The target is an AAA family ATPase from Streptomycetaceae.

Target sequence: MTTATPTAAQALVLNLAQPGDLVVMVGCAASGKSTLLRAVPLHRIVSLDTLRAIVSEPGDQAATADALLLQHQILGMRLRRGLTTYIDNVSCESHHRLQLIDLAHAHGRRVVAILTDAPLELCLARNSSRPDHQRVPEDVLRYQHRMARSARALLPHEGFDEIRHHRTGH

Starting binder sequence: MDDFERFKKVFKENMDDLPEEFKELLKEDGESDFIKEILSLFSHFKKKNGTEKAFEEFKDFLSR

A model of the two together, with the target as the first chain:
Amino acid sequence: MTTATPTAAQALVLNLAQPGDLVVMVGCAASGKSTLLRAVPLHRIVSLDTLRAIVSEPGDQAATADALLLQHQILGMRLRRGLTTYIDNVSCESHHRLQLIDLAHAHGRRVVAILTDAPLELCLARNSSRPDHQRVPEDVLRYQHRMARSARALLPHEGFDEIRHHRTGH
Amino acid sequence: MDDFERFKKVFKENMDDLPEEFKELLKEDGESDFIKEILSLFSHFKKKNGTEKAFEEFKDFLSR
């Protein structure tokens, strides 16, 4: 349960999901995903950053493969139970999104995408203000931003049951 | 002709008719990254539906 009235954008995130949906956040670091997810109960959020920190240390990118394996197992358990789940990953690469879509559909669940779109310079400024362990290297952020632009073109063809675009910094 | 060569041929034949958004992405510094993403999607179609249907879906994708 949220402790405060959600913003209009947060209400959109909450209302988009139907019971049992897999909600995939798509966007580069600092594009606004976490702000939207503040209204979502924590137990419904599966974050790659959190899982990476659980299997190693915060910010340890070498643990990504292990964190993804664990995420896949957690998602399978939740999808079997028909639980609504939000994936808090950058998800800027098509093959990762396609795996999530396949997993949800294999369990007979809908999968929806929320694309957070923010100007590159805003993402760079927000990222530079983060604590060291949360800061993404600038070249990685530029890559993620470019890939999120590509994702906008590809999402309609990947098999999502619904797609929402959310622009931030406007 | 193997599937990758055929993929490149279909892509090349449809370049002038690509959606404007795709043309913009191909002009960006990440041109090879976008092509790799398209190839990932094509490979997914092939795995799921077989080679010939994957090329049908790929042509539809390019003509949007």

Every structure and outcome here reflects a computed picture of the interface rather than a measurement at the bench.

The first design makes the binder mutation D16E, with no predicted change. Position 16 lies in a loop, where neither aspartate nor the longer glutamate keeps hold of the target. Binder E21 slips away from target A153 at no apparent cost, and the starting binder remains the parent sequence.

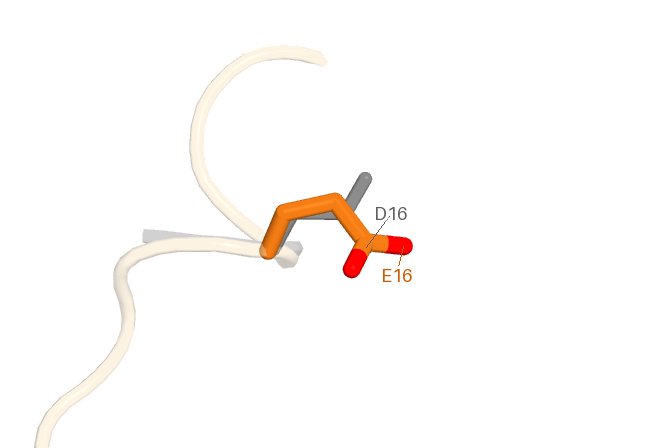
D16E, with the old side chain gray and the new one orange; target residues, blue in close-ups, are too distant to appear here. Each close-up shows one of several predicted models, with close polar atoms joined by dashes; a bond that most other predictions lack is treated as absent in the text.

E37N, in helix 3, gives a predicted loss. The glutamate hydrogen-bonds to the backbone of target S94 and lies against target M147 and L154. Asparagine keeps these contacts and adds a hydrogen bond to target S150, but other contacts rearrange: binder E21 and F34 leave target A153, and binder L41 trades target L98 for H157. The shorter side chain may reach its partners only at the expense of the surrounding fit.

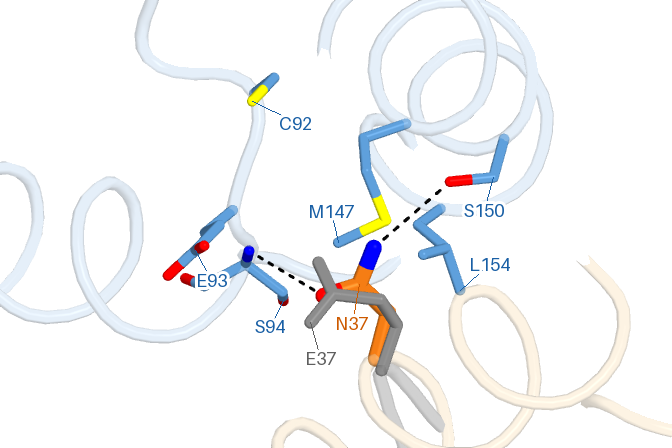
E37N beside target C92, E93, S94, M147, S150 and L154.

With L25I, the prediction holds level. The leucine, in helix 2, rests against target R149 and S150, whereas isoleucine, which branches closer to the backbone, only grazes these residues and A153. The looser fit seems tolerable, but the mutation is not kept.

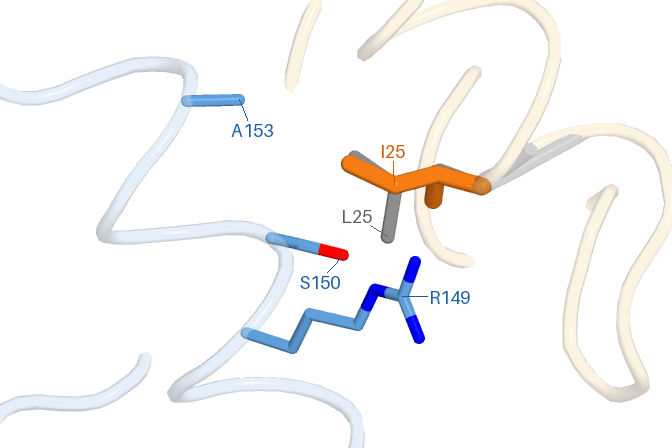
L25I near target R149, S150 and A153.

Combining L25A/I35T/K46G brings a large predicted loss. Alanine 25 no longer reaches target R149 and only brushes S150, while binder F61 and R64 lose target L154 and H157, respectively. Positions 35 and 46 have no lasting target contact before or after, but threonine and glycine both favor helices less and could weaken helix 3. These effects cannot be separated here.

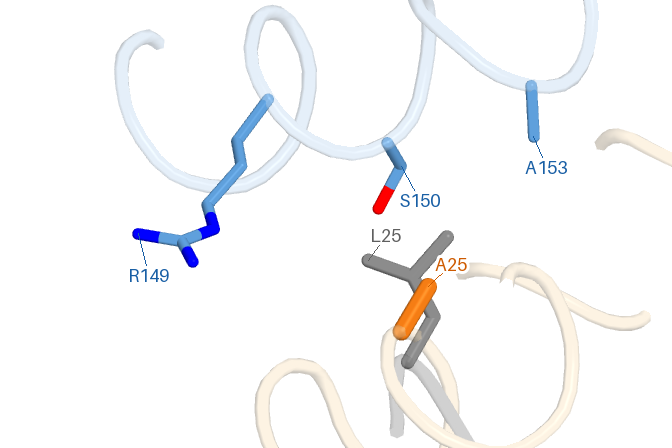
L25A with target R149, S150 and A153.

I38R also produces a large predicted loss. The isoleucine, in helix 3, only skims target L154, yet with arginine the binder can no longer be placed reliably on the target. A long, charged side chain probably fits poorly beside this nonpolar surface, or it may disturb the binder's own core.

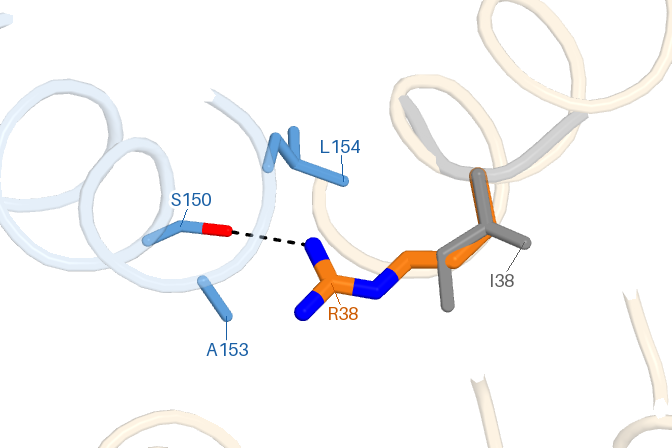
I38R and target S150, A153 and L154.

The H44N design is predicted to be neutral. Asparagine sits against target L98 from helix 3, as histidine does. Nearby, binder K47 gains a salt bridge to target D102 and binder L41 shifts from target L98 to H157, while binder F34 loses target A153. The exchanges appear to balance, and the parent sequence keeps its histidine.

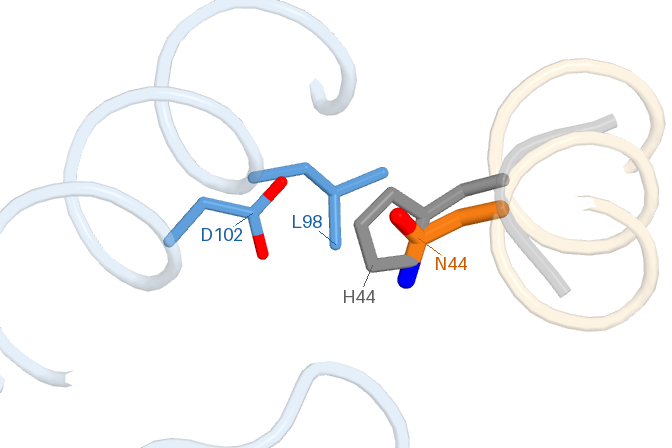
H44N beside target L98 and D102.

F22W, in helix 2, yields neither a predicted gain nor a loss. Phenylalanine touches target A153, and the larger tryptophan extends to L154 as well. However, binder L25, E37 and R64 lose their respective contacts with target S150, L154 and H157, which may offset the added nonpolar contact.

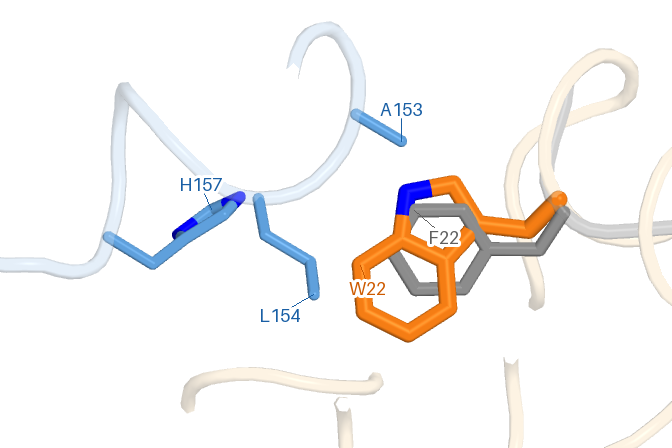
F22W with target A153, L154 and H157.

For E37Y/L41F/H44M, the predicted loss is large. In the parent sequence, these helix 3 residues supply the hydrogen bond to the target S94 backbone and cover target L98, M147, L154 and E158. The variant has no dependable docked arrangement. The new aromatic rings may crowd this face of the helix, although no single mutation can be blamed.

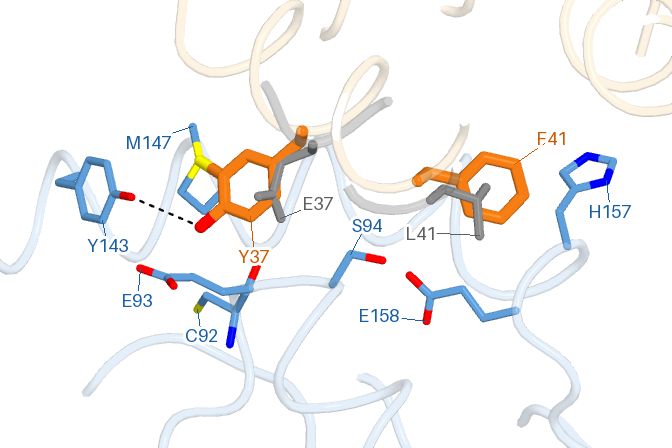
E37Y and L41F among target C92, E93, S94, Y143, M147, H157 and E158.

E57F delivers a predicted gain. The glutamate, in helix 4, has no persistent partner on the target, whereas phenylalanine settles against target H157. An aromatic ring offers a broad, flat surface to histidine, which plausibly explains the benefit. Binder H44 also acquires a hydrogen bond to target D102. E57F becomes part of the parent sequence.

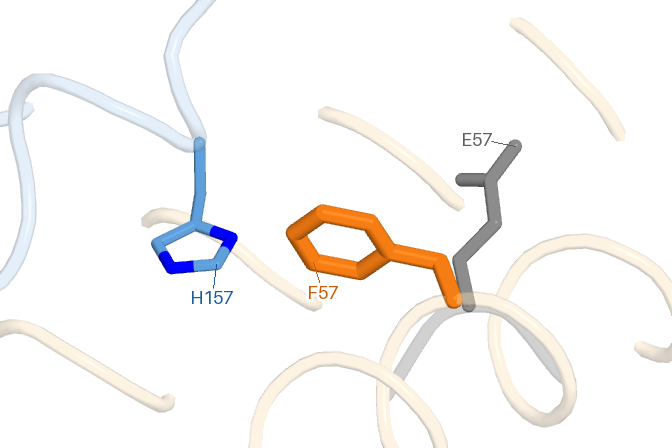
E57F next to target H157.

On this background, L25V results in a predicted loss. Leucine spans target R149 and S150, but valine, one carbon shorter, retains only S150. The nonpolar stem of an arginine is a useful surface to lean on, and giving it up may matter here, though the neutral isoleucine design shows that a close fit is not always required.

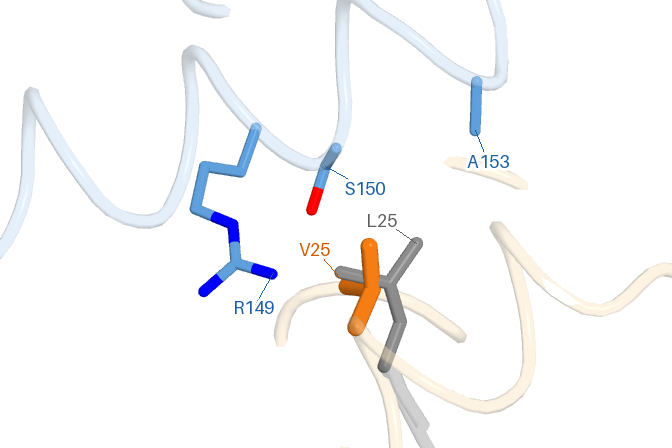
L25V near target R149, S150 and A153.

A large predicted loss follows from D33A/E37M/L41A. Alanine 33 cannot form the aspartate's salt bridge to target R146, methionine 37 lacks the carboxylate that suits the target S94 backbone, and alanine 41 offers little surface to target L98 and E158. The binder's position becomes uncertain, plausibly because helix 3 surrenders so much of its grip at once.

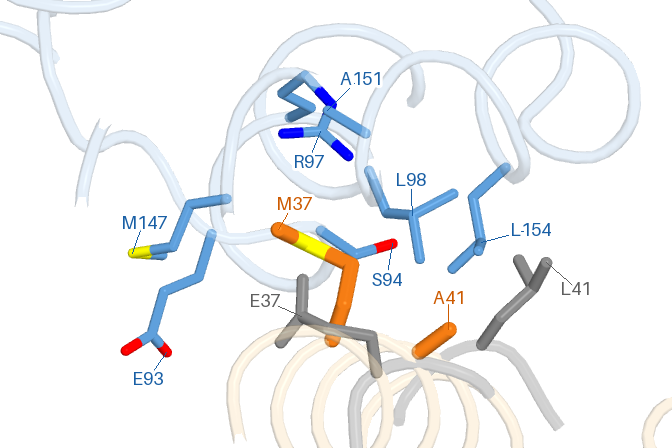
E37M and L41A with target E93, S94, R97, L98, M147, A151 and L154.

R64Y leaves the prediction essentially unchanged. In the current parent sequence, the terminal arginine has no stable contact with the target, while tyrosine reaches target H157. A contact made from a presumably mobile chain end may be worth little, and the arginine stays.

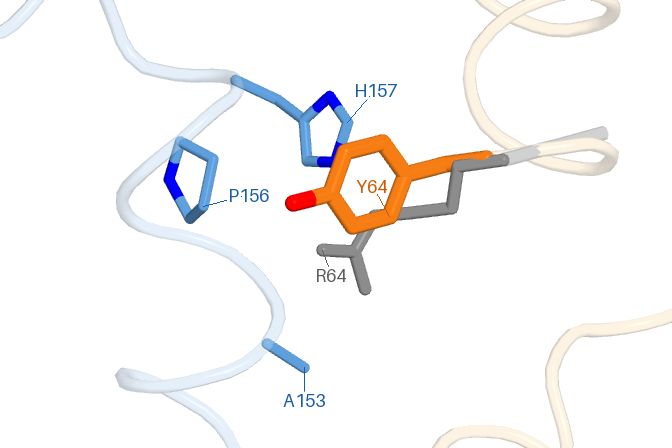
R64Y beside target A153, P156 and H157.

L41G alone causes a large predicted loss. Leucine fits against target L98 and E158, while glycine, with no side chain, keeps only a trace of contact with L98. The mutation probably both opens a gap in the interface and makes helix 3 more flexible.

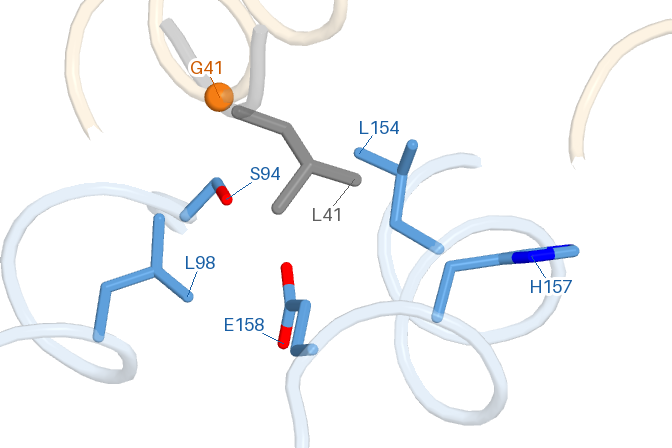
L41G among target S94, L98, L154, H157 and E158.

One position earlier, S40A makes no appreciable predicted difference. Serine lightly brushes target H95 and L98, and alanine brushes L98 alone, so the hydroxyl seems dispensable. Adjacent helix residues point about a hundred degrees apart, which helps explain how position 40 can be peripheral while 41 faces the target.

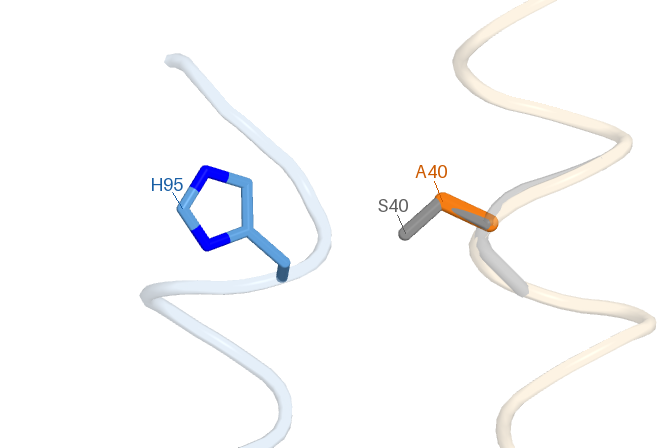
S40A near target H95.

The L25V/D33E/F61V design shows a predicted gain. Valine 25 only skims target R149, S150 and A153, and valine 61, in helix 4, keeps target H157 but lets go of L154. Glutamate 33 preserves the salt bridge to target R146 while lying against Y143 instead of M147. Meanwhile, binder F22 and I38 close in on target L154, and binder E21 meets target R152.

Since L25V alone gives a loss, the benefit presumably depends on one or both of its companions, perhaps through a small resettling of the helices. All three mutations enter the parent sequence.

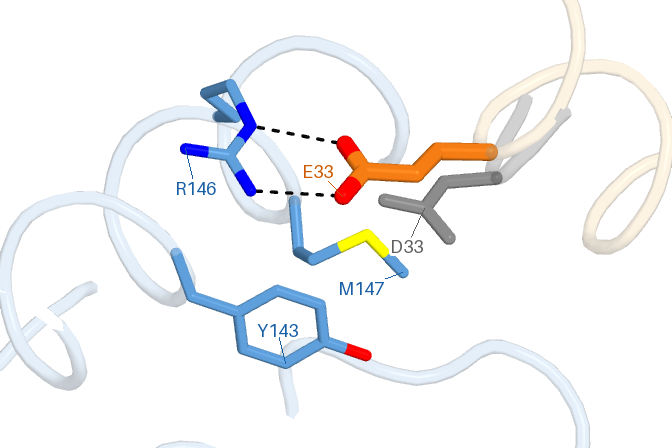
D33E with target Y143, R146 and M147.

F34L adds a further predicted gain. Phenylalanine, in helix 3, covers target S150, A153 and L154, whereas leucine makes no sustained target contact. Helix 2 takes up some of this surface: binder F22 meets target S150, and binder E21 gains a backbone hydrogen bond with S150 and a contact with target R149. Binder E21 and E28 lose salt bridges to target R152 and R149, respectively, and binder D29 loses its packing against target R146. Removing the bulky ring may let helix 2 seat better despite these costs, and F34L is carried forward.

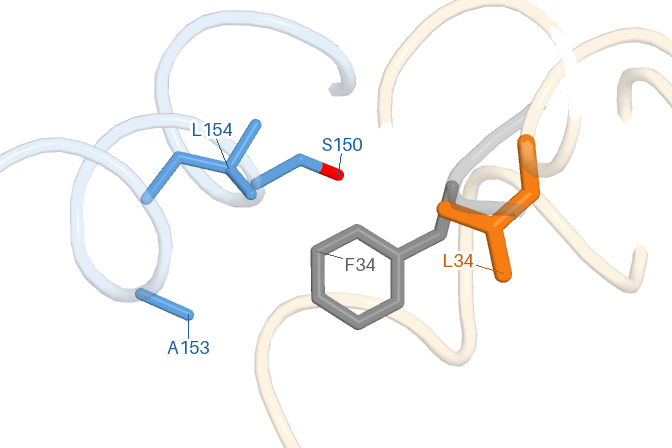
F34L beside target S150, A153 and L154.

F22T/E33W/V61H incurs a large predicted loss. In the parent sequence, binder F22 covers target S150, A153 and L154, binder E33 hydrogen-bonds to target Y143, and binder V61 touches target H157. No trustworthy placement emerges for the variant. Shrinking the side chain at 22 and putting a bulky ring at 33 are both plausible causes, but neither is tested alone.

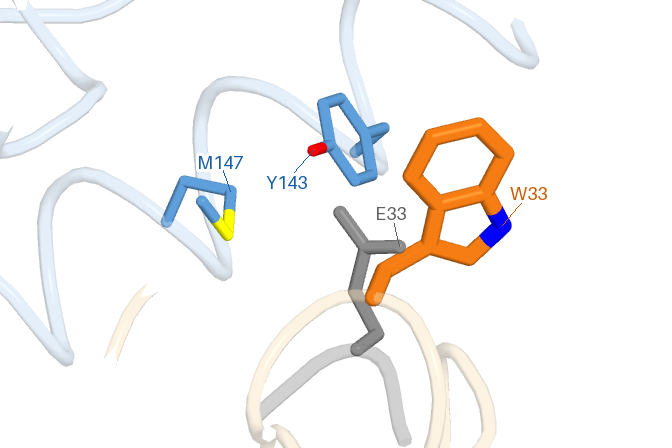
E33W, laid onto the pose of the parent sequence, with target Y143 and M147.

With E33D/H44R/V61L comes another large predicted loss. Aspartate 33 exchanges the hydrogen bond to target Y143 for a salt bridge to R146. Arginine 44 forms a salt bridge to target D102, where histidine makes a hydrogen bond, and also bonds to the target E158 backbone. Leucine 61 touches target L154 as well as H157.

These favorable-looking contacts do not explain the result. The cost may lie in helix 2, where binder E21 loses its hydrogen bond with target S150 and its contact with A153, and binder E24 parts from target R146.

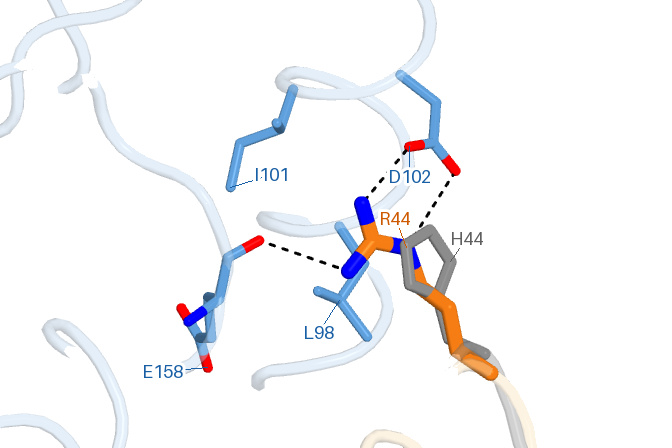
H44R among target L98, I101, D102 and E158.

D60P leads to a large predicted loss. Aspartate only grazes target H157, and proline has no steady contact, so little changes directly. Proline, however, lacks the backbone amide hydrogen that a helix needs, and probably distorts helix 4 between binder F57 and V61. Distant contacts also shift, including loss of the hydrogen bond between binder E21 and target S150.

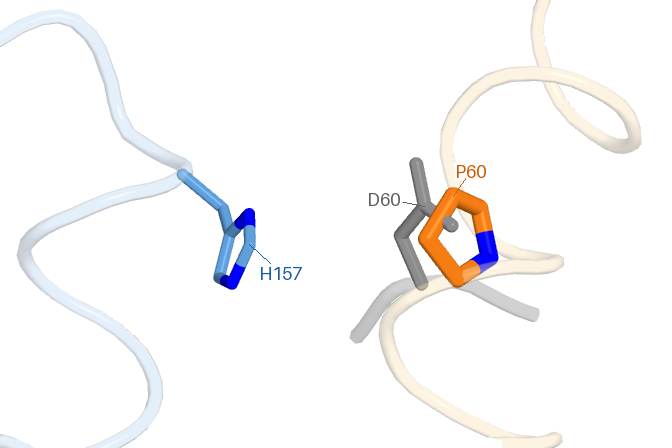
D60P next to target H157.

The best design overall carries L25V/D33E/F34L/E57F/F61V, a large predicted gain over the start, and its interface is modelled with confidence.

Final binder sequence: MDDFERFKKVFKENMDDLPEEFKEVLKEDGESELIKEILSLFSHFKKKNGTEKAFEFFKDVLSR

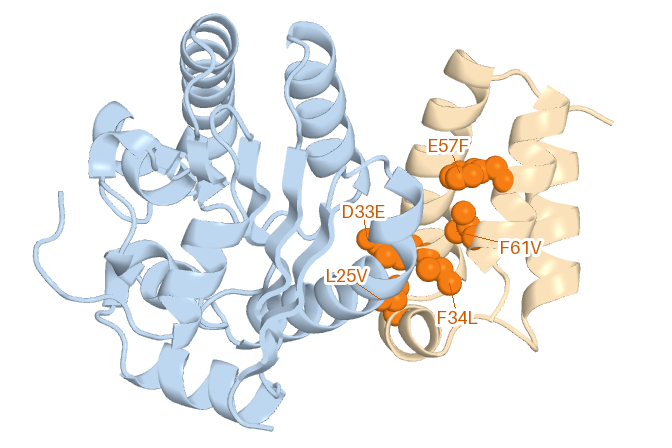
The final complex, with the target pale blue, the binder pale orange and the side chains that differ from the start as orange spheres.

The predictions favor a binder anchored by helix 3. It offers glutamate at 37 to the target S94 backbone and leucine at 41 to target L98, H157 and E158. At either end, binder E33 hydrogen-bonds to target Y143, and binder H44 and K48 give target D102 polar and positive partners. From helix 4, an aromatic ring at 57 is favored against target H157, with valine at 61 alongside.

In helix 2, the favored design places an aromatic residue at 22 over target S150, A153 and L154, a backbone hydrogen bond between binder E21 and target S150, and the acidic binder residues E24 and D29 opposite target R149 and R146. Smaller side chains can help in context: leucine is preferred to phenylalanine at binder position 34, while valine at 25 succeeds only in combination. The predictions disfavor asparagine at 37, arginine at 38, glycine at 41 and proline at 60, as well as replacing 37 and 41 together. A new contact appears worthwhile only when the rest of the interface can accommodate it.